# Editing a minibinder against a DUF1579 protein

Our target is a DUF1579 domain-containing protein from Actinomycetes.

Target sequence: MDDQLRHLNALVGEWETDGAHPLLPGEDIRGRATFEWLDGERFLIQRAHYDHPAIPDAVAVIGVTDGRLAMHYFDSRGVHRVYEVSAGPGKWEFRREDPDLAQQFTGTFSDDGTTLTTRGRMSRNGEDWEDDLTLTYRRTAV

Starting binder: MRRRRRYTKKELRRLLFEIRMPFPADDSEAWERYEKLKEVLENPEAYEYFDVDEIVEEIERRERR

Predicted structure:
Amino acid sequence: MDDQLRHLNALVGEWETDGAHPLLPGEDIRGRATFEWLDGERFLIQRAHYDHPAIPDAVAVIGVTDGRLAMHYFDSRGVHRVYEVSAGPGKWEFRREDPDLAQQFTGTFSDDGTTLTTRGRMSRNGEDWEDDLTLTYRRTAV
Amino acid sequence: MRRRRRYTKKELRRLLFEIRMPFPADDSEAWERYEKLKEVLENPEAYEYFDVDEIVEEIERRERR
């Protein structure tokens, strides 16, 4: 397994999610996600579902393309996006640069790997950043 | 005949979220509506500058397409 990909092993499994957004104060955004390797362990497949009607279900493929770790994101609206991914011990980041909408998501694992806390941020101009979706992932029992 | 109403902060936040979730990066009109509603949310006096009912009607019309 590539060393860049090795850090993604911390994601493998099934998770329940709890989320929040600054525009939805007091609303709990519940969901679930799974991460599993495609056979050959070169691409990690994420599937996500949220119980909130305004958040689309999504599938993502995370792996090395053109010598870089990337995430190809697809959702039920037909949106496709490509994010650059950085992964290290106990943390990861993915981001997308775009002249009209930049996005950055960061995540940190608990010491025992059972909780992942993520924070999203966005910018319309690359200079002024706003808080976006936050999610806490908790491993489900096997 | 048009009804004029003031929206609660919760309603305005919901509308802002609904525009933002599609992330229409290349849709300048959607982002103009976002900025106008955001100003109304932060400064209720902006009701005097913007036709908020028209903005909401346009958002709702686009959601049905």

Every structure and effect we discuss is a model's prediction, plausible but untested by experiment.

## Mutant 1

We begin in the binder's first helix, changing methionine 21 to asparagine. The starting design has no reliable placement on the target, so we cannot say what its residues touch.

Predicted affinity decreases. The mutant cannot be placed reliably either, leaving no contacts to explain why.

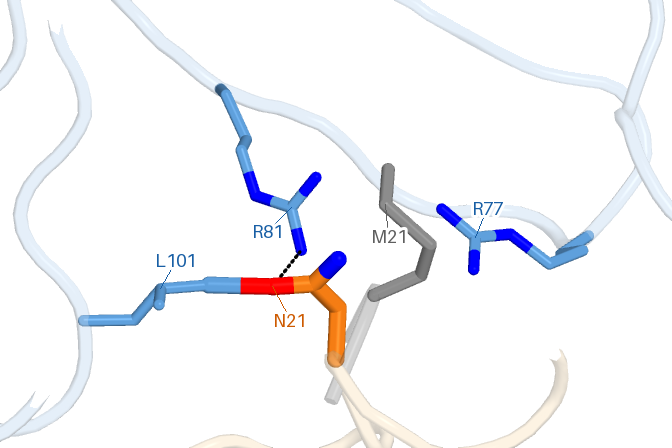
Methionine 21 (gray) to asparagine (orange), with the old binder laid onto the new pose and target Arg77, Arg81 and Leu101 in blue. In every panel, a dashed line is a polar contact in that particular model; the text goes by what most predictions agree on, which may be fewer bonds.

## Mutant 2

Back to the start, then. In the loop between the helices, we change proline 24 to leucine.

Predicted affinity is about the same. The leucine only grazes target Arg77 and Arg81, probably too lightly to matter, and we leave it behind.

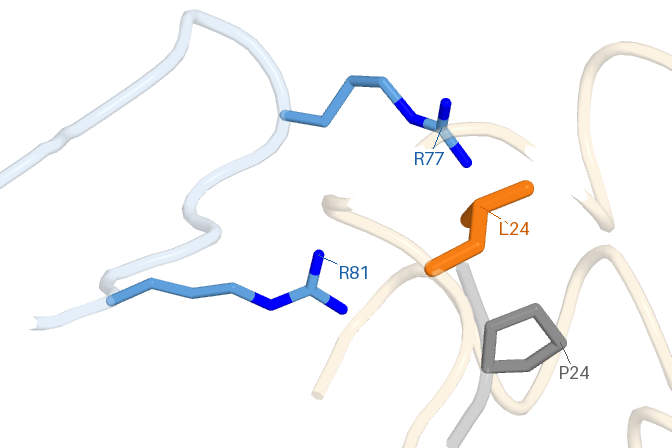
Proline 24 to leucine, with target Arg77 and Arg81.

## Mutant 3

Now two edits together: arginine 13 to tryptophan in the first helix, and alanine 25 to histidine in the loop.

This mutant is predicted to bind worse. Its position remains uncertain, and we cannot separate the two effects.

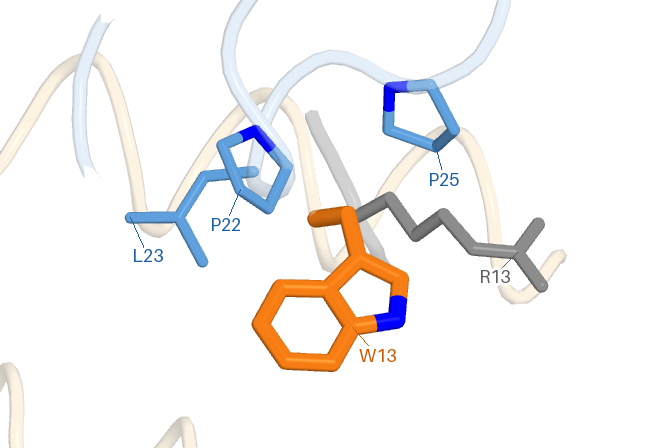
Arginine 13 to tryptophan, with target Pro22, Leu23 and Pro25.

## Mutant 4

Again from the start, we change phenylalanine 17 to tryptophan in the first helix and aspartate 26 to tyrosine in the loop.

With these large aromatics, predicted affinity falls. We still have no trustworthy pose from which to read a reason.

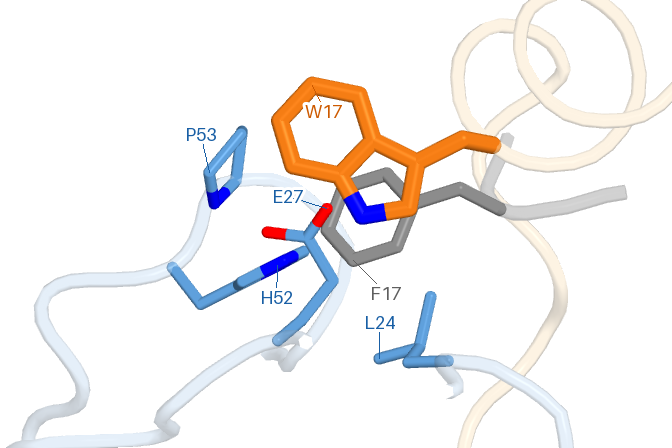
Phenylalanine 17 to tryptophan, with the old binder laid onto the new pose beside target Leu24, Glu27, His52 and Pro53.

## Mutant 5

Let's move to the second helix and change lysine 38 to histidine.

The result is predicted to bind worse, so the start remains our working design. Histidine is mostly neutral, and the lost charge might matter, but without a dependable pose that is a guess.

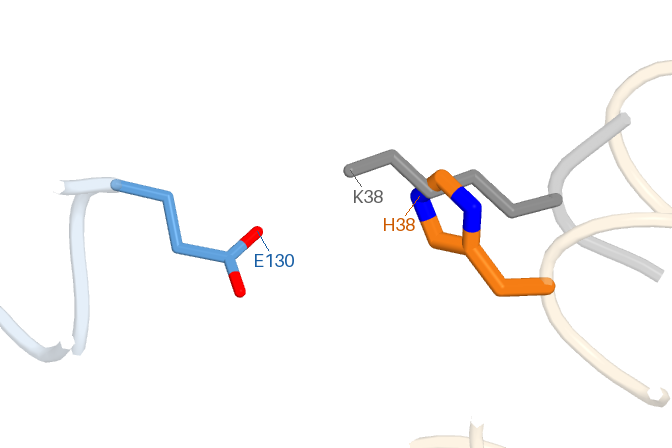
Lysine 38 to histidine, with target Glu130.

## Mutant 6

Here are three loop edits at once: proline 22 to serine, proline 24 to leucine and alanine 25 to aspartate.

Predicted affinity increases greatly, and this becomes the working design. Now we have contacts to read. The backbone of binder Ser22 hydrogen-bonds to target Arg77, while binder Leu24 just brushes target Val79. Binder Asp25 forms salt bridges with target Arg81 and Arg96, despite the like charge of target Asp98 nearby.

Plausibly, removing prolines lets the loop reshape while the acid complements the arginines. The leucine made little difference alone, but we cannot credit any single edit.

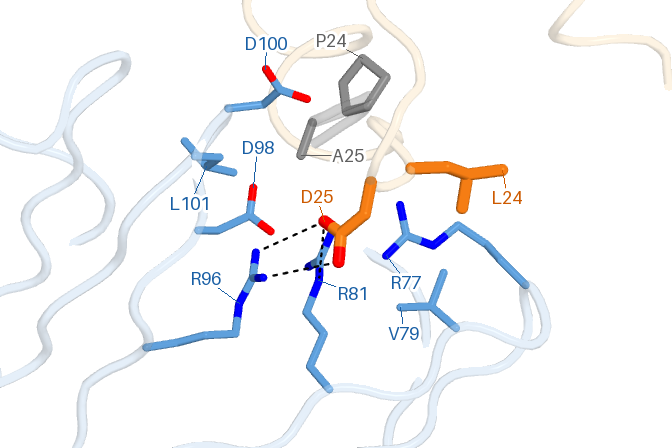
Alanine 25 to aspartate and proline 24 to leucine, with target residues including Arg77, Val79, Arg81 and Arg96.

## Mutant 7

Staying in the loop, we change phenylalanine 23 to asparagine and serine 28 to proline. The phenylalanine rests against target Leu101, its backbone hydrogen-bonding to target Arg77 and Arg81. The serine has no steady partner.

This mutant is predicted to bind better, and we carry both edits forward. The asparagine lies against target Val79, and the proline skims target Arg124. Farther along, binder Tyr34 gains packing with target Met122 and a hydrogen bond to target Glu130. So the benefit may partly come from how the loop positions the second helix.

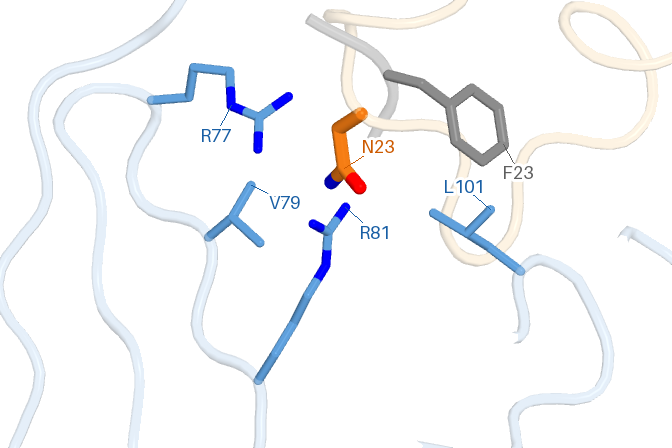
Phenylalanine 23 to asparagine, with target Arg77, Val79, Arg81 and Leu101.

## Mutant 8

Next come phenylalanine 17 to tyrosine and aspartate 25 to tyrosine. The phenylalanine sits in a largely nonpolar target patch of His21, Leu23, Leu24, His52, Ala54 and Ile55. The aspartate pairs with target Arg81 and Arg96.

Predicted affinity decreases sharply. Binder Tyr17 hydrogen-bonds to the backbone of target Ala54 but loses target His52 and Ile55. Binder Tyr25 finds no lasting contact, and binder Ser22 loses its hydrogen bond. A hydroxyl in a greasy patch and the missing salt bridges could both contribute.

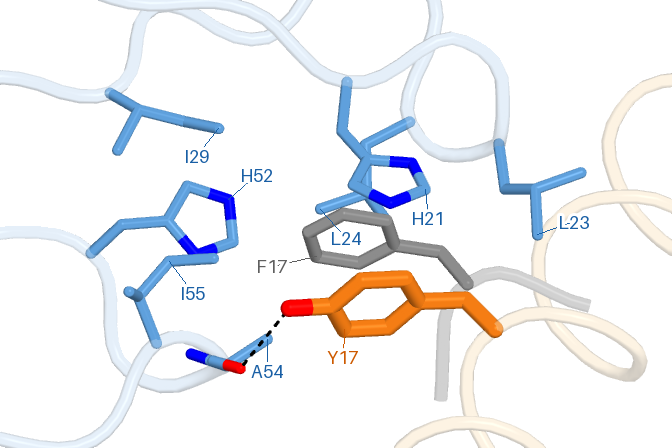
Phenylalanine 17 to tyrosine, with target residues including Leu23, His52, Ala54 and Ile55.

## Mutant 9

Consider methionine 21 to leucine, asparagine 23 to methionine and lysine 38 to alanine. Binder Met21 touches target Ala54 and Ile55, with a backbone hydrogen bond to target Arg77. The asparagine meets target Val79, and the lysine forms a salt bridge with target Glu130.

The combination is predicted to bind far worse, and the pose shifts. The leucine loses target Ala54, the new methionine lies on target Leu101, and the alanine has no steady contact. Binder Arg20 picks up target Glu130, but binder Phe17, Ser22 and Asp25 each lose a partner. The cost may be spread across the interface.

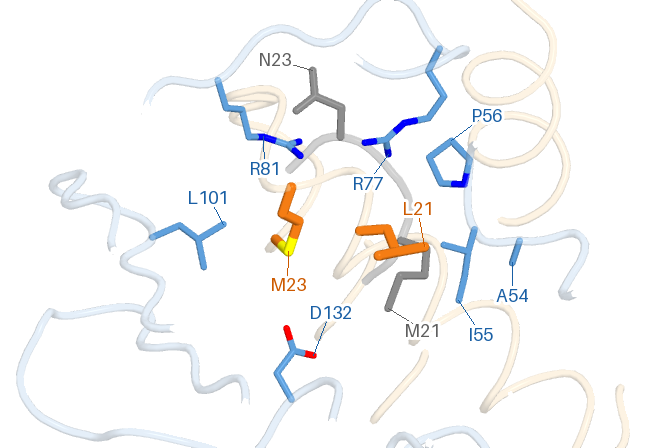
Methionine 21 to leucine and asparagine 23 to methionine, with target residues including Ala54, Ile55, Arg77 and Leu101.

## Mutant 10

What about aspartate 26 to proline with lysine 38 to asparagine? The aspartate's backbone hydrogen-bonds to target Asp100, though their negative charges sit close. The lysine, remember, pairs with target Glu130.

We see a large decrease in predicted affinity. The proline hardly reaches target Asp100, and the salt bridge disappears. Binder Tyr34 also leaves target Met122 and Glu130 for Arg124. Perhaps a stiffer loop, the lost charge or both unsettle the second helix.

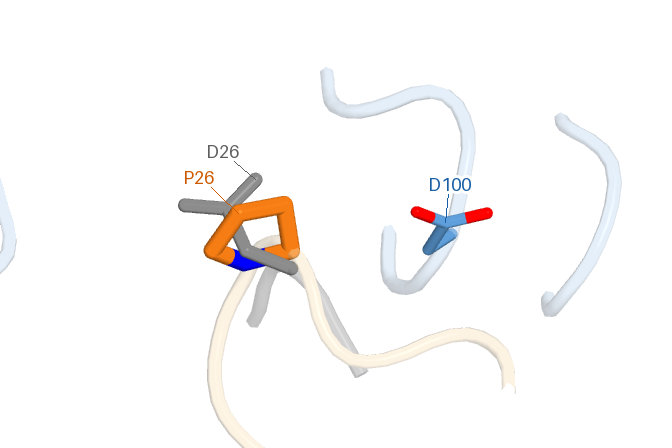
Aspartate 26 to proline, with target Asp100.

## Mutant 11

In the second helix, we change glutamate 35 to aspartate. The glutamate both leans on target Arg124 and forms a salt bridge with it.

Predicted affinity increases, giving us a new working design. The shorter acid keeps the salt bridge. Binder Arg20 now meets target Leu101, binder Tyr34 meets target Leu23, and binder Asn23 hydrogen-bonds to the backbone of target Arg77. In exchange, binder Asp25 loses target Arg96, and binder Asp26 loses both its bond and its charge conflict with target Asp100. Removing one carbon seems to let the binder settle more comfortably.

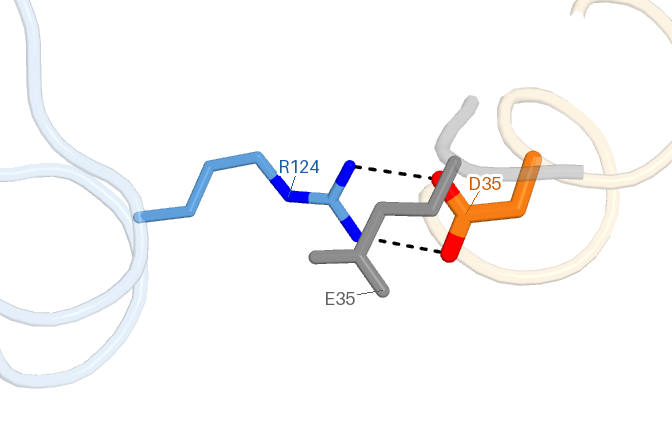
Glutamate 35 to aspartate, with target Arg124.

## Mutant 12

From there, we change tyrosine 34 to histidine and aspartate 35 to glutamine. Their current partners are target Leu23 and Arg124, respectively.

This pair is predicted to bind much worse. Each new side chain makes only glancing contact with that partner, and binder Asn23 loses its hydrogen bond. A smaller, more polar ring probably covers leucine less well, and a neutral amide cannot form a salt bridge.

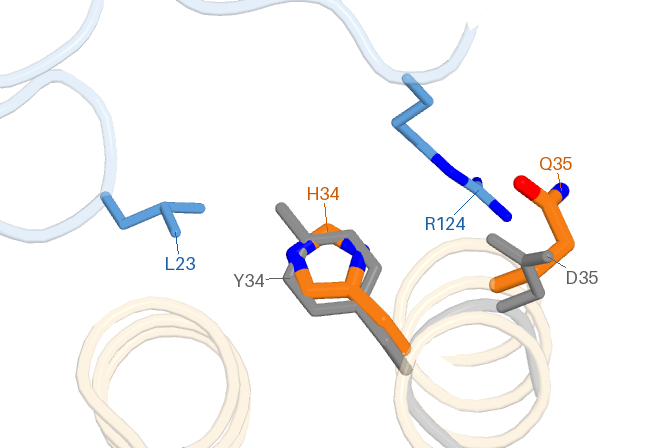
Tyrosine 34 to histidine and aspartate 35 to glutamine, with target Leu23 and Arg124.

## Mutant 13

Now take arginine 20 to proline, in the first helix. The arginine lies along target Leu101 and Met122 and forms a salt bridge with target Asp132.

Predicted affinity drops steeply. The proline's backbone hydrogen-bonds to target Arg81, but the arginine's contacts are gone, and binder Phe17 and Met21 lose some packing. We have likely removed a useful side chain and distorted the helix too.

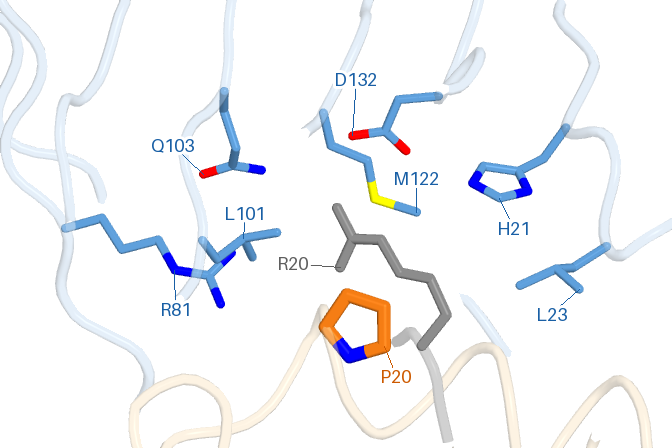
Arginine 20 to proline, with target residues including Arg81, Leu101, Met122 and Asp132.

## Mutant 14

In the same helix, we change phenylalanine 17 to valine, glutamate 18 to leucine and methionine 21 to leucine. The phenylalanine and methionine share the nonpolar patch, while the glutamate scarcely meets target Ala54.

Together, they are predicted to bind far worse. Binder Leu18 gains packing with target Ala54 and a backbone hydrogen bond to target Arg77. However, the valine misses target His21, His52 and Ile55, and binder Leu21 again misses target Ala54. Binder Asp25 also loses its salt bridge. This suggests that the patch needs a particular shape as well as hydrophobicity.

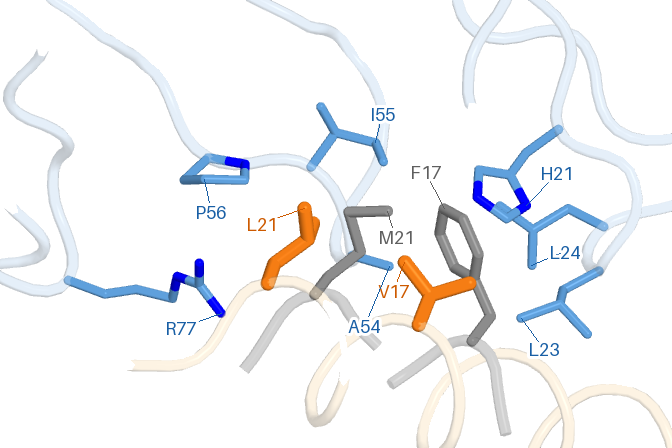
Phenylalanine 17 to valine and methionine 21 to leucine, with target residues including His21, Leu23, Ala54 and Ile55.

## Mutant 15

Returning to the loop, we change serine 22 to arginine. The serine's backbone hydrogen-bonds to target Arg77.

Here predicted affinity decreases. That bond is lost, as is the one from binder Asn23, and the new positive charge sits near target Arg77. Repulsion is a likely explanation.

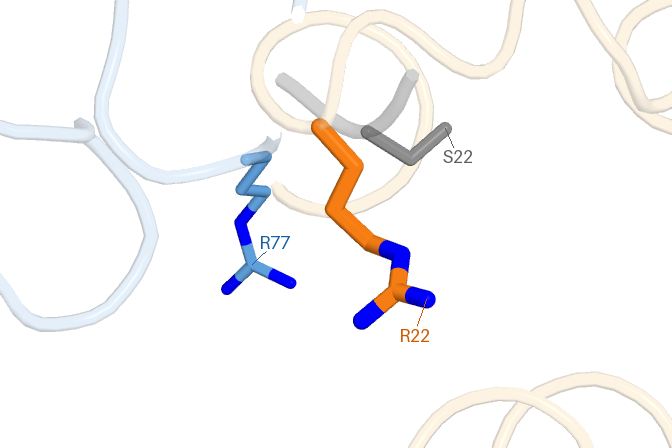
Serine 22 to arginine, with target Arg77.

## Mutant 16

Close by, we change asparagine 23 to leucine and aspartate 25 to tyrosine. The asparagine bonds to the backbone of target Arg77 and touches target Val79. The aspartate pairs with target Arg81.

The mutant is predicted to bind worse. The leucine merely brushes target Arg77 and Arg81, and the tyrosine grazes target Asp98. We appear to have traded specific polar interactions for bulk that finds little to rest on.

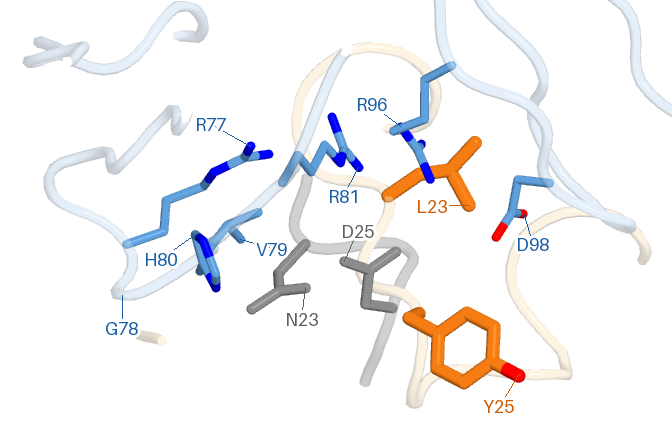
Aspartate 25 to tyrosine and asparagine 23 to leucine, with target residues including Arg77, Val79, Arg81 and Asp98.

## Mutant 17

Let's swap two neighbors: leucine 16 to phenylalanine and phenylalanine 17 to leucine. Binder Leu16 touches target Leu23, and binder Phe17 spans the nonpolar patch.

Predicted affinity decreases greatly, and the binder shifts. Its Phe16 covers target His21, Leu23 and Leu24, while its Leu17 reaches target Leu24, Ile29, His52, Ala54 and Ile55. The patch stays covered, but binder Arg13, Arg20 and Asn23 lose contacts. Moving the ring may pull the rest out of register, although the loop also gains contacts, so the explanation is incomplete.

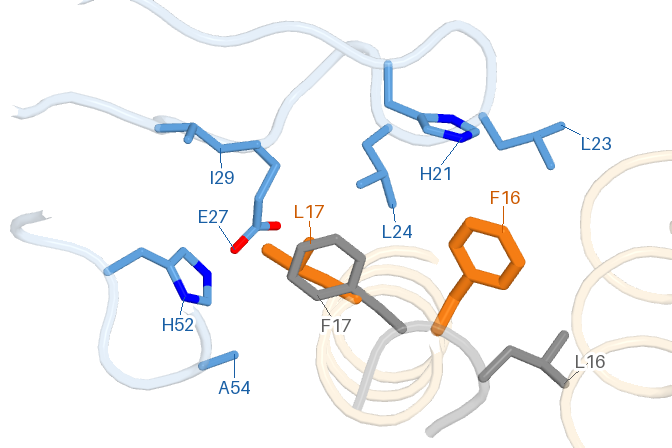
Phenylalanine 17 to leucine and leucine 16 to phenylalanine, with target residues including His21, Leu23, Leu24 and Ile29.

## What this target wants

Our best design is mutant 11, predicted to bind far better than the start, with a confidently modelled interface. It carries Ser22, Leu24 and Asp25 from mutant 6, Asn23 and Pro28 from mutant 7, and its own Asp35.

Final binder: MRRRRRYTKKELRRLLFEIRMSNLDDDPEAWERYDKLKEVLENPEAYEYFDVDEIVEEIERRERR

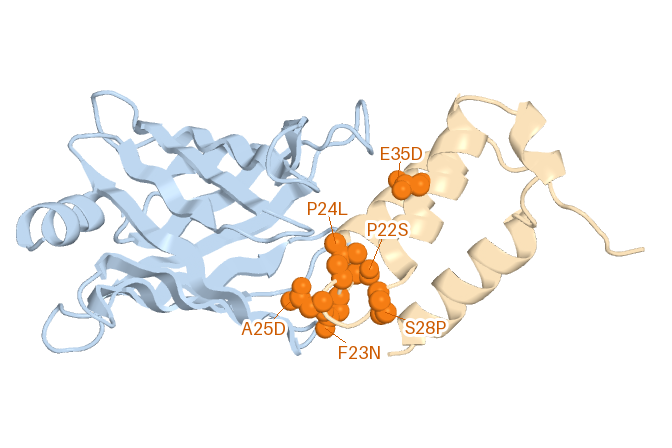
The final complex, with the target pale blue, the binder pale orange and side chains that differ from the start as orange spheres.

So what do the predictions favor? On the binder's first helix, they favor Phe17 and flexible Met21 against the nonpolar patch, with Arg20 reaching target Asp132. Binder Arg13 and Leu16 add packing on target Leu23, and binder Arg14 pairs with target Glu27.

In the binder's loop, they favor small polar residues, Ser22 and Asn23, bonding to target Arg77, and an acid at 25 facing target Arg81. On the second helix, they favor binder Tyr34 against target Leu23 and a short acid at 35 beside target Arg124. Binder Trp31, never edited, also rests on that arginine.

Many of these preferences come from combined edits, so hold them loosely. With that caution, the predictions favor avoiding proline at binder position 20, positive charge at 22, neutral replacements for the acids at 25 and 35, and changes to Phe17, Met21 or Lys38.